# Side-chain replacements in a nanobody against the monooxygenase YdhR

The target was YdhR, a bacterial monooxygenase. The site consisted mostly of two helical stretches, together with a short piece of adjoining loop.

Target sequence: MAVVLQVDFSMPAEMLGEALSKSAVGLAESINQEPGFISKIWTENLETKEAGGIYLFTDRDSAERYWQMHKQRIASFGVTQANCKIFDINLPLTLITHGQVS

Starting nanobody (VHH): EVQVVESGGGLVQPGGSLRLSCAASGFSFTSPPVDIGWYRQAPGNQHERVAIIYTKDYAEYPDSVKGRFTISRDNAKNTGYLQMNSLKSEDTAVYYCATMVFRKSTPADTYWGQGTQVTVSS

Here is the predicted structure of the unmutated complex.
Amino acid sequence: MAVVLQVDFSMPAEMLGEALSKSAVGLAESINQEPGFISKIWTENLETKEAGGIYLFTDRDSAERYWQMHKQRIASFGVTQANCKIFDINLPLTLITHGQVS
Amino acid sequence: EVQVVESGGGLVQPGGSLRLSCAASGFSFTSPPVDIGWYRQAPGNQHERVAIIYTKDYAEYPDSVKGRFTISRDNAKNTGYLQMNSLKSEDTAVYYCATMVFRKSTPADTYWGQGTQVTVSS
């Protein structure tokens, strides 16, 4: 059953928007190769100075393995506090509202 | 075996130019994605990044070198370049190439060269 990984963390506004779109291309391309990865919506809020993502994975183990690796990676970029949650999907309700789960 | 090797350093007069090269072996610049940075360190100072070029050739420079330095890459040759023009005495430093490689399922690996000396002196 597919799961959602929610991540957010602080990031200076000057590193977001167009700057992030240009600097994170290599990272974005690498995520397409991760085991169990389905998709990511890249999220940001320049007013609150936050970045993150809403990820879809094939299973909880894949999401957890990715997060444990990525947590280390963003720590090396100076991000040492991040919020992370993994959710199961209520499929019947998601389908009624036309949610993408694959 | 992964190696990153800088070349092209030397002694040059103020106002002169040098072109540094950063040759990589043991991995490819075409897959996985690679970012290339040039850093410098003068005695008694901290490392300073003087250029970075991202996978899709977007480049950034600090104000101290903007307009004088140009970073580029030739992925087919696994080589990055730093063209340094209008050199000043304050550009004297050891210059290092760093390659950040984005492999799946691992934190980004950064490979550093051993450095090449650039001296700007009359």
């Amino acid at each position: 059953m597919a799961v959602v990984l929610q991540v957010d963390f602080s990031m200076p506004a000057e590193m977001l928007g167009e700057a992030l779109s240009k600097s994170a291309v290599g990272l974005a391309e690498s995520i397409n190769q991760e085991p169990g990865f389905i998709s990511k919506i890249w999220t940001e809020n320049l007013e609150t100075k936050e970045a993150g993502g809403i990820y879809l994975f094939t299973d909880r183990d894949s999401a957890e393995r990715y997060w444990q690796m990525h947590k280390q990676r963003i720590a090396s970029f100076g991000v040492t506090q991040a919020n992370c949650k993994i959710f199961d999907i209520n499929l019947p309700l998601t389908l009624i509202t036309h949610g993408q789960v694959s | 075996e992964v190696q990153v090797v800088e070349s092209g350093g030397g002694l040059v007069q103020p106002g002169g130019s040098l072109r540094l090269s950063c040759a990589a072996s043991g991995f490819s610049f075409t897959s996985p994605p690679v970012d290339i940075g040039w850093y410098r360190q003068a005695p008694g100072n901290q490392h300073e990044r003087v250029a970075i070029i991202y996978t899709k050739d977007y480049a950034e420079y600090p104000d101290s070198v903007k307009g004088r330095f140009t970073i580029s890459r030739d992925n087919a040759k696994n080589t990055g370049y730093l063209q340094m023009n209008s050199l000043k005495s304050e550009d004297t430093a050891v210059y290092y190439c760093a390659t950040m490689v984005f492999r799946k399922s691992t934190p980004a690996d950064t490979y550093w060269g051993q450095g090449t000396q650039v001296t700007v002196s009359s």

On the target, the helical parts of the site spanned K22 to Q33 and M69 to F77, and the loop supplied E34 and P35. Numbering is sequential along each chain, with no antibody scheme applied. All structures and binding outcomes here were computed, and none was checked by experiment. Each candidate was made from, and compared with, the working design, meaning the best one up to that point.

## K56S and F102Y

In the nanobody's CDR2, K56 lay against target V25 and formed a salt bridge with E29. In CDR3, F102 rested on target G26 and L27. The predicted effect of K56S with F102Y was stronger binding, and this became the working design.

S56 gave up the salt bridge but kept V25 and hydrogen-bonded to the target's K22 backbone. Y102 retained the phenylalanine's partners, and nanobody T55 gained contact with G26. A closer fit of CDR2 may have helped, although neither replacement was tested alone.

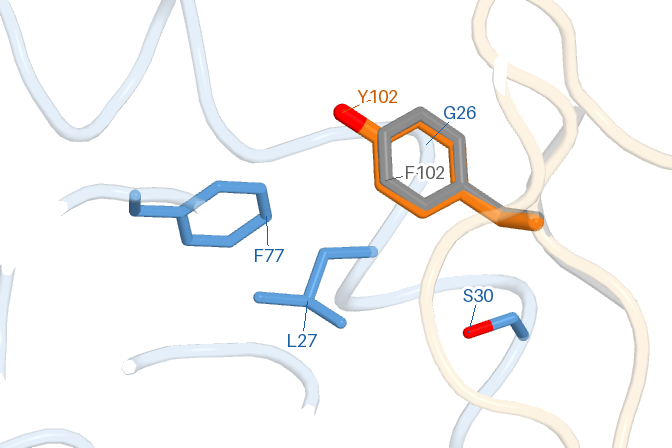
F102Y beside target G26, L27, S30 and F77, with the old side chain gray, the new one orange and target residues blue. Only one of the repeated predictions is pictured each time, with dashes for its possible hydrogen bonds; only those that persist from model to model count as bonds in the text.

## Y54T

Y54T shortened a CDR2 residue that leaned on target S23. The predicted verdict was a large impairment of binding, so tyrosine stayed.

The candidate could not be placed reliably on the target. As a single replacement, it pointed directly to position 54, where threonine probably could not match the reach and broad surface of the ring.

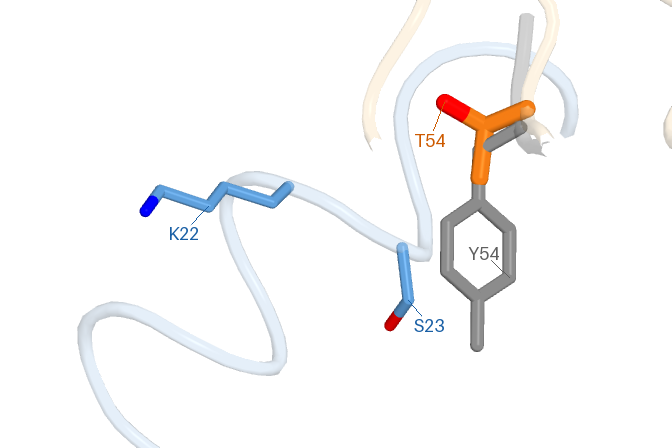
Y54T laid onto the working design's pose, near target K22 and S23.

## P33T

In CDR1, P33 sat against target G26. P33T was unfavorable for modelled binding and was set aside.

Threonine still touched G26, hydrogen-bonded to its backbone and reached target E29. Elsewhere, nanobody S56 gained packing against K22, while A108 lost a contact with target F77. Proline restricts the backbone, and that restraint may have been worth more than an added hydrogen bond.

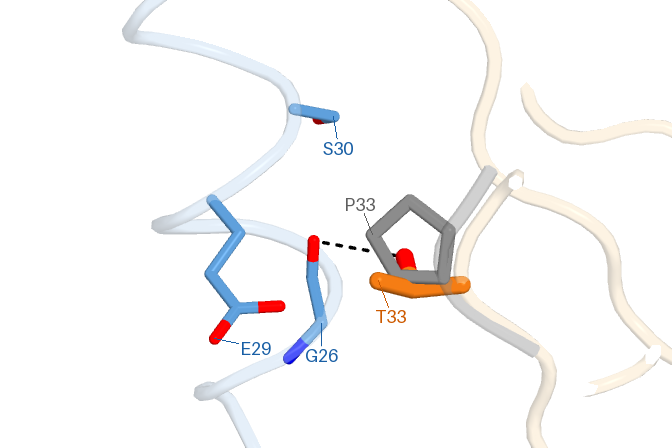
P33T with target G26, E29 and S30.

## S56A and Y102R

S56A removed the hydroxyl from the serine that met target V25 and the K22 backbone, while Y102R replaced the ring over G26 and L27. Under this pair, predicted binding was far worse, and neither was kept.

No dependable pose emerged. Losing a hydrogen bond and putting a charge against a largely nonpolar patch were both plausible costs.

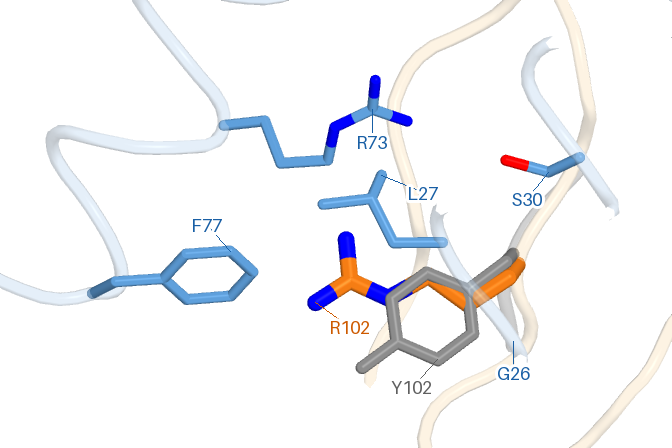
Y102R overlaid on the working design's pose, with target G26, L27, S30, R73 and F77.

## K104P and S105E

In CDR3, K104 touched target Q33, and S105 made both a backbone hydrogen bond and a further hydrogen bond to target E34. For K104P with S105E, the computed effect on binding was favorable, and both were carried forward.

P104 contacted Q33 and E34. E105 kept only the backbone bond to E34, but also lay against target P35. Proline may have steadied the loop in a suitable shape, though its share could not be separated from the glutamate's.

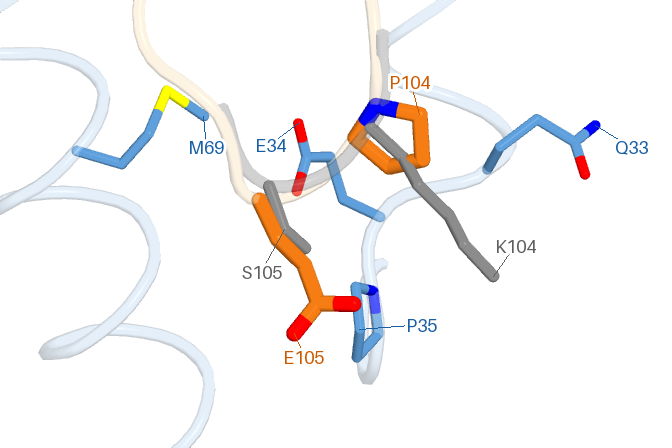
K104P and S105E with target Q33, E34, P35 and M69.

## Y58Q and E105V

Y58Q changed the CDR2 tyrosine resting on target K22, and E105V changed the glutamate at target E34 and P35. Together they weakened predicted binding and were dropped.

Both new residues kept their predecessors' partners. Nanobody Y54 picked up target K22 and T55 picked up V25, while P107 lost Q72. These small shifts did not clearly explain the result, although glutamine may have covered the lysine's hydrocarbon stem less well than a ring.

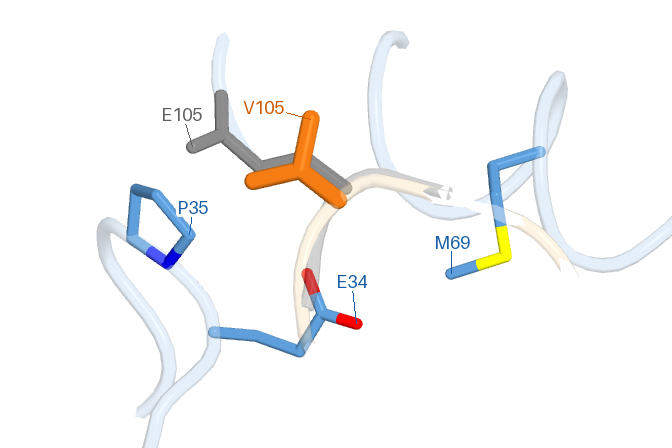
E105V with target E34, P35 and M69.

## T55S and S56E

Nanobody T55 contacted target G26, while its neighbor S56 met V25 and the K22 backbone. The expected effect of T55S with S56E was much weaker binding, so the working design stood.

The modelled placement was too uncertain to interpret. Glutamate's side chain normally cannot donate a hydrogen bond as serine's can, which may have mattered, as may the loss of threonine's methyl group.

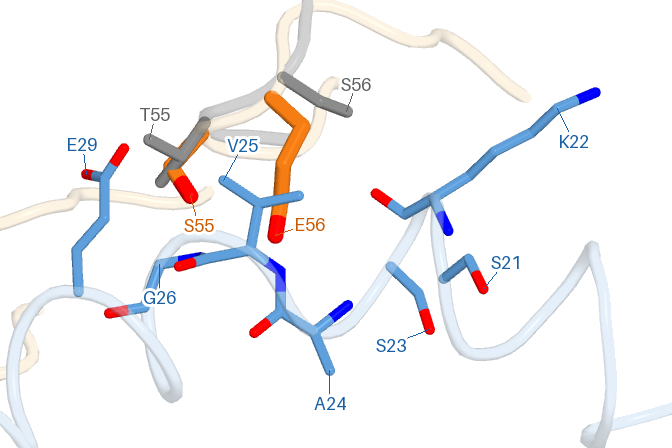
T55S and S56E laid onto the working design's pose, along target S21 to G26 and E29.

## Y102V and E105R

Y102V replaced the ring covering target G26 and L27, and E105R reversed the charge beside E34 and P35. With both introduced, the computed verdict was severely impaired binding, and they were not retained.

V102 reached L27 but no longer G26. R105 preserved the backbone bond and the P35 contact, and nanobody T106 gained a backbone hydrogen bond to target R73. Glycine leaves a flat opening on a helix that suits a ring, so uncovering G26 was a plausible cost, though arginine could also have contributed.

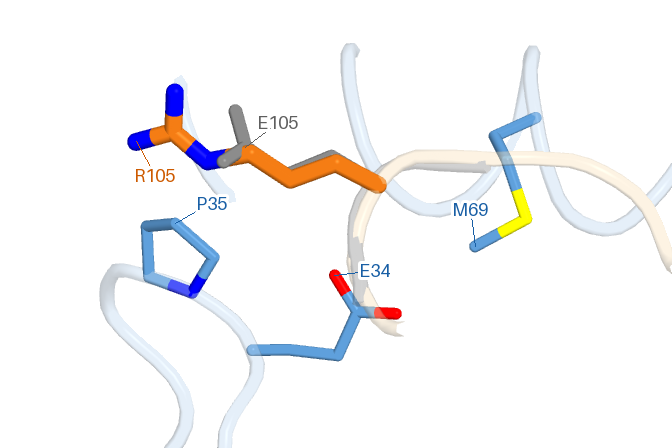
E105R beside target E34, P35 and M69.

## Y54M and P104A

Nanobody Y54 rested on target S23, and P104 on Q33 and E34. Y54M with P104A was predicted to be unfavorable for binding and went no further.

Methionine and alanine held the same partners, but nanobody T55 lost target G26. Both replacements traded a ring for something more flexible, which perhaps made the fit less well defined.

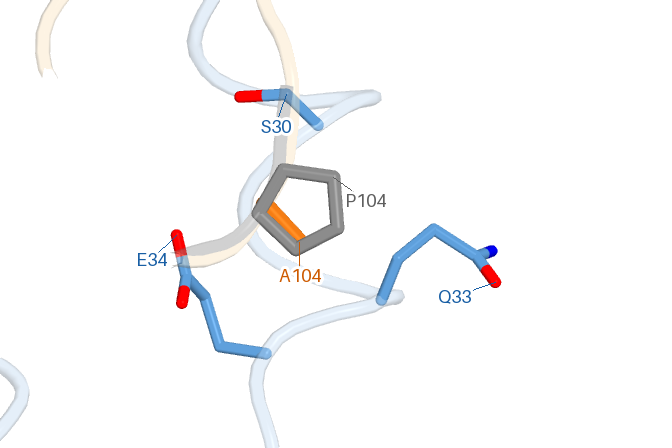
P104A with target S30, Q33 and E34.

## Y102R and E105D

Y102R put arginine in place of the tyrosine on target G26 and L27, while E105D shortened the acid at E34 and P35. Under these replacements, modelled binding was much worse, and the working design was unchanged.

There was no trustworthy complex to inspect. Both candidates containing R102 had now behaved this way, which suggested a poor match for the patch, although each had a second replacement.

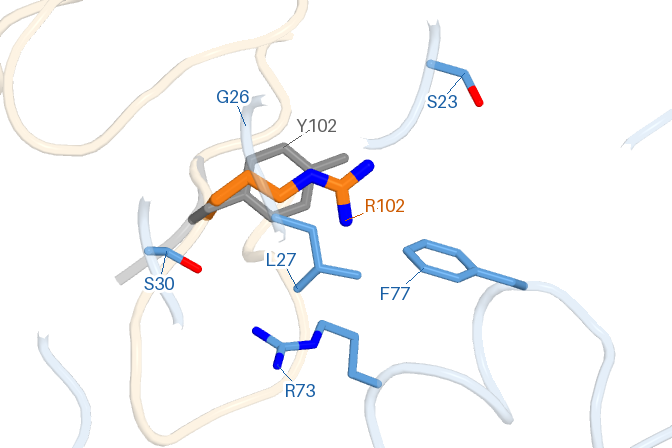
Y102R superimposed on the working design's pose, near target S23, G26, L27, S30, R73 and F77.

## D35E and S56N

D35 in CDR1 only grazed target S23, whereas S56 touched V25 and bonded to the K22 backbone. For D35E with S56N, the binding prediction was strongly unfavorable, and both were discarded.

The pose was unresolved, leaving the cause open. Both side chains grew, and either might have disturbed the local hydrogen-bond geometry.

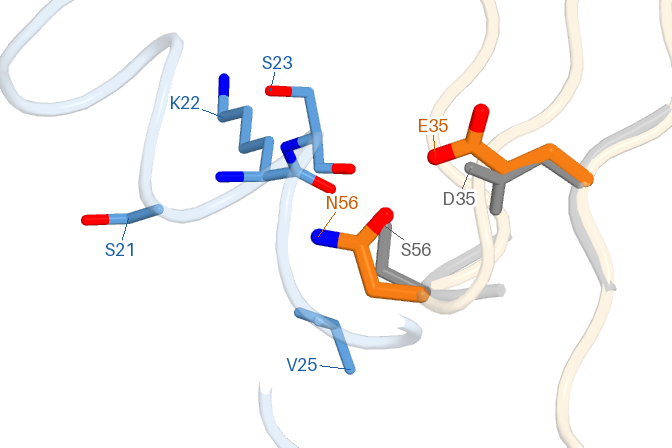
D35E and S56N laid onto the working design's pose, near target S21, K22, S23 and V25.

## A108L

A108 in CDR3 had touched target R73 in the starting design, but had no consistent partner in the working design. A108L improved predicted binding and was carried forward.

Leucine reached target R73 and F77. Its larger nonpolar side chain probably filled space between the arginine's stem and the phenyl ring that alanine could not span. With no accompanying replacement, the gain belonged to this position.

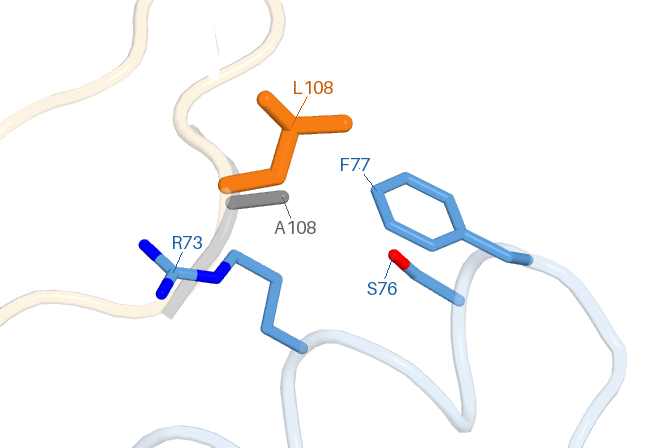
A108L with target R73, S76 and F77.

## P33H and L108Y

Nanobody P33 lay on target G26, and L108 on R73 and F77. The expected effect of P33H with L108Y was far weaker binding, so proline and leucine remained.

No convincing arrangement was obtained. Tyrosine may have been too bulky for the space leucine occupied, or CDR1 may have missed its proline, as P33T had suggested.

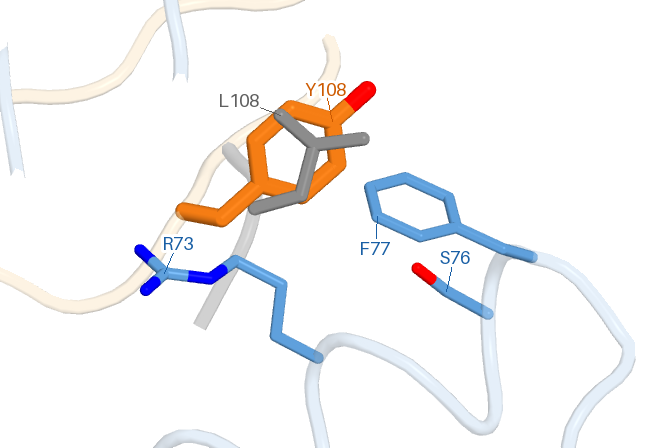
L108Y overlaid on the working design's pose, beside target R73, S76 and F77.

## Y54K and E105H

Y54K replaced the ring on target S23, and E105H the acid next to E34 and P35. The predicted verdict was a major impairment of binding, and neither was adopted.

K54 still touched S23, and H105 kept the glutamate's contacts while adding target R65. However, nanobody P104 lost E34 and L108 lost R73. CDR3 may have sat less snugly, and lysine may have been a poor substitute for the aromatic surface at 54.

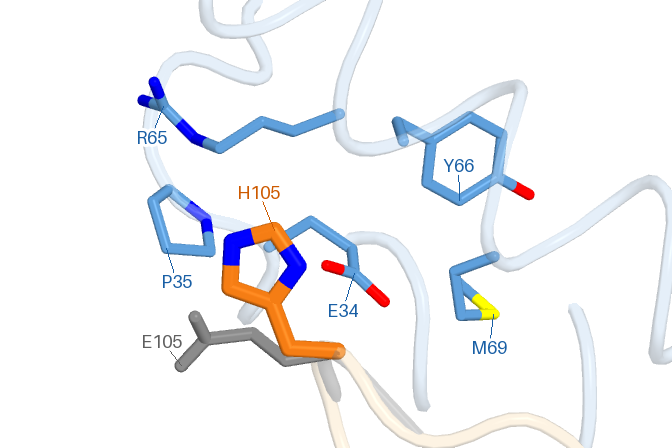
E105H with target E34, P35, R65, Y66 and M69.

## Y102I and R103G

Nanobody Y102 covered target G26 and L27, while R103 only brushed E34 and R73. Y102I with R103G was highly unfavorable for computed binding and was left behind.

The model gave no reliable contacts. Isoleucine is hydrophobic but lacks a flat face, and glycine could have loosened CDR3, so either might have been responsible.

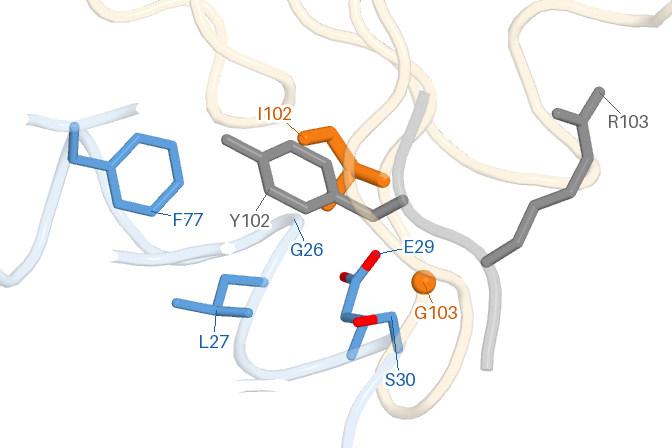
Y102I and R103G laid onto the working design's pose, near target G26, L27, E29, S30 and F77.

## E105F and P107W

Nanobody E105 met target E34 and P35, and P107 nestled against M69, Q72 and R73. Under E105F and P107W, binding was predicted to be far worse, so the working design was retained.

The candidate had no well-defined placement. Two large aromatics may have crowded this part of the site, with the tryptophan also removing a proline's restraint on the loop.

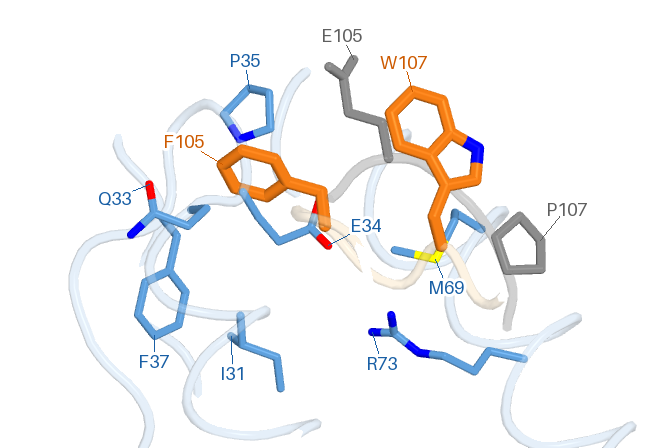
E105F and P107W superimposed on the working design's pose, with target I31, Q33, E34, P35, F37, M69 and R73.

## T55N and E105V

T55N changed the CDR2 residue against target G26, and E105V the CDR3 residue at E34 and P35. The modelled effect on binding was very unfavorable, and the pair was not kept.

N55 held G26 and added a hydrogen bond to target E29, while V105 preserved the backbone bond and the P35 contact. The contacts did not explain so large a decline.

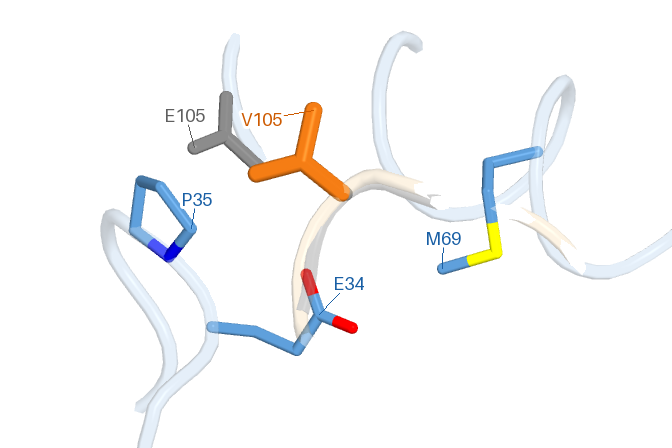
E105V next to target E34, P35 and M69.

## The resulting design and the target's preferences

The best design overall was the A108L candidate, which also carried K56S, F102Y, K104P and S105E. Its predicted binding was far better than the start's, and its interface was modelled with confidence.

Final sequence: EVQVVESGGGLVQPGGSLRLSCAASGFSFTSPPVDIGWYRQAPGNQHERVAIIYTSDYAEYPDSVKGRFTISRDNAKNTGYLQMNSLKSEDTAVYYCATMVYRPETPLDTYWGQGTQVTVSS

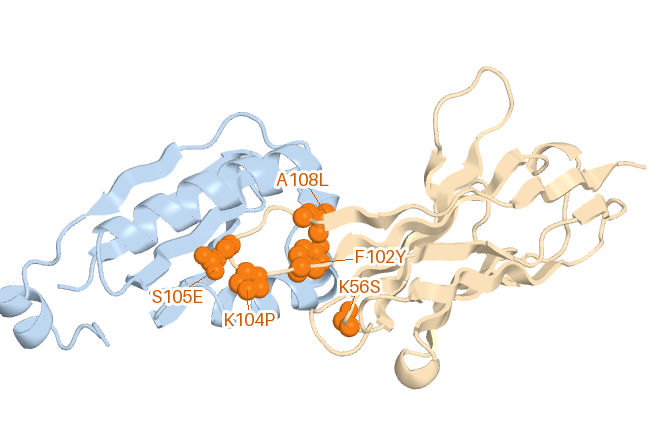
The whole final complex, with the target pale blue, the nanobody pale orange and side chains that differ from the start shown as orange spheres.

Along the target helix from K22 to L27, the predictions favored broad rings mixed with compact side chains. Nanobody Y58 lay on K22, Y54 on S23, and Y102 across G26 and L27. P33 and T55 also met G26, while S56 touched V25 and hydrogen-bonded to the K22 backbone.

At target Q33 to P35, they favored the nanobody pair P104 and E105. The backbone bond from 105 to E34 survived several different side chains, so its presence alone said little about a candidate's quality. On the other helix, the preferred residues were nonpolar and moderate in size: P107 against M69, Q72 and R73, and L108 against R73 and F77.

The firmest predicted preferences came from single replacements: tyrosine over threonine at 54, proline over threonine at 33, and leucine over alanine at 108. Paired replacements argued more tentatively against losing the ring at 58 or 102, exchanging the serine at 56, or placing bulky aromatics at 107 and 108. Several candidates gained a hydrogen bond and still ranked lower, so the predictions appeared to favor preserving close packing and loop shape over simply adding polar contacts.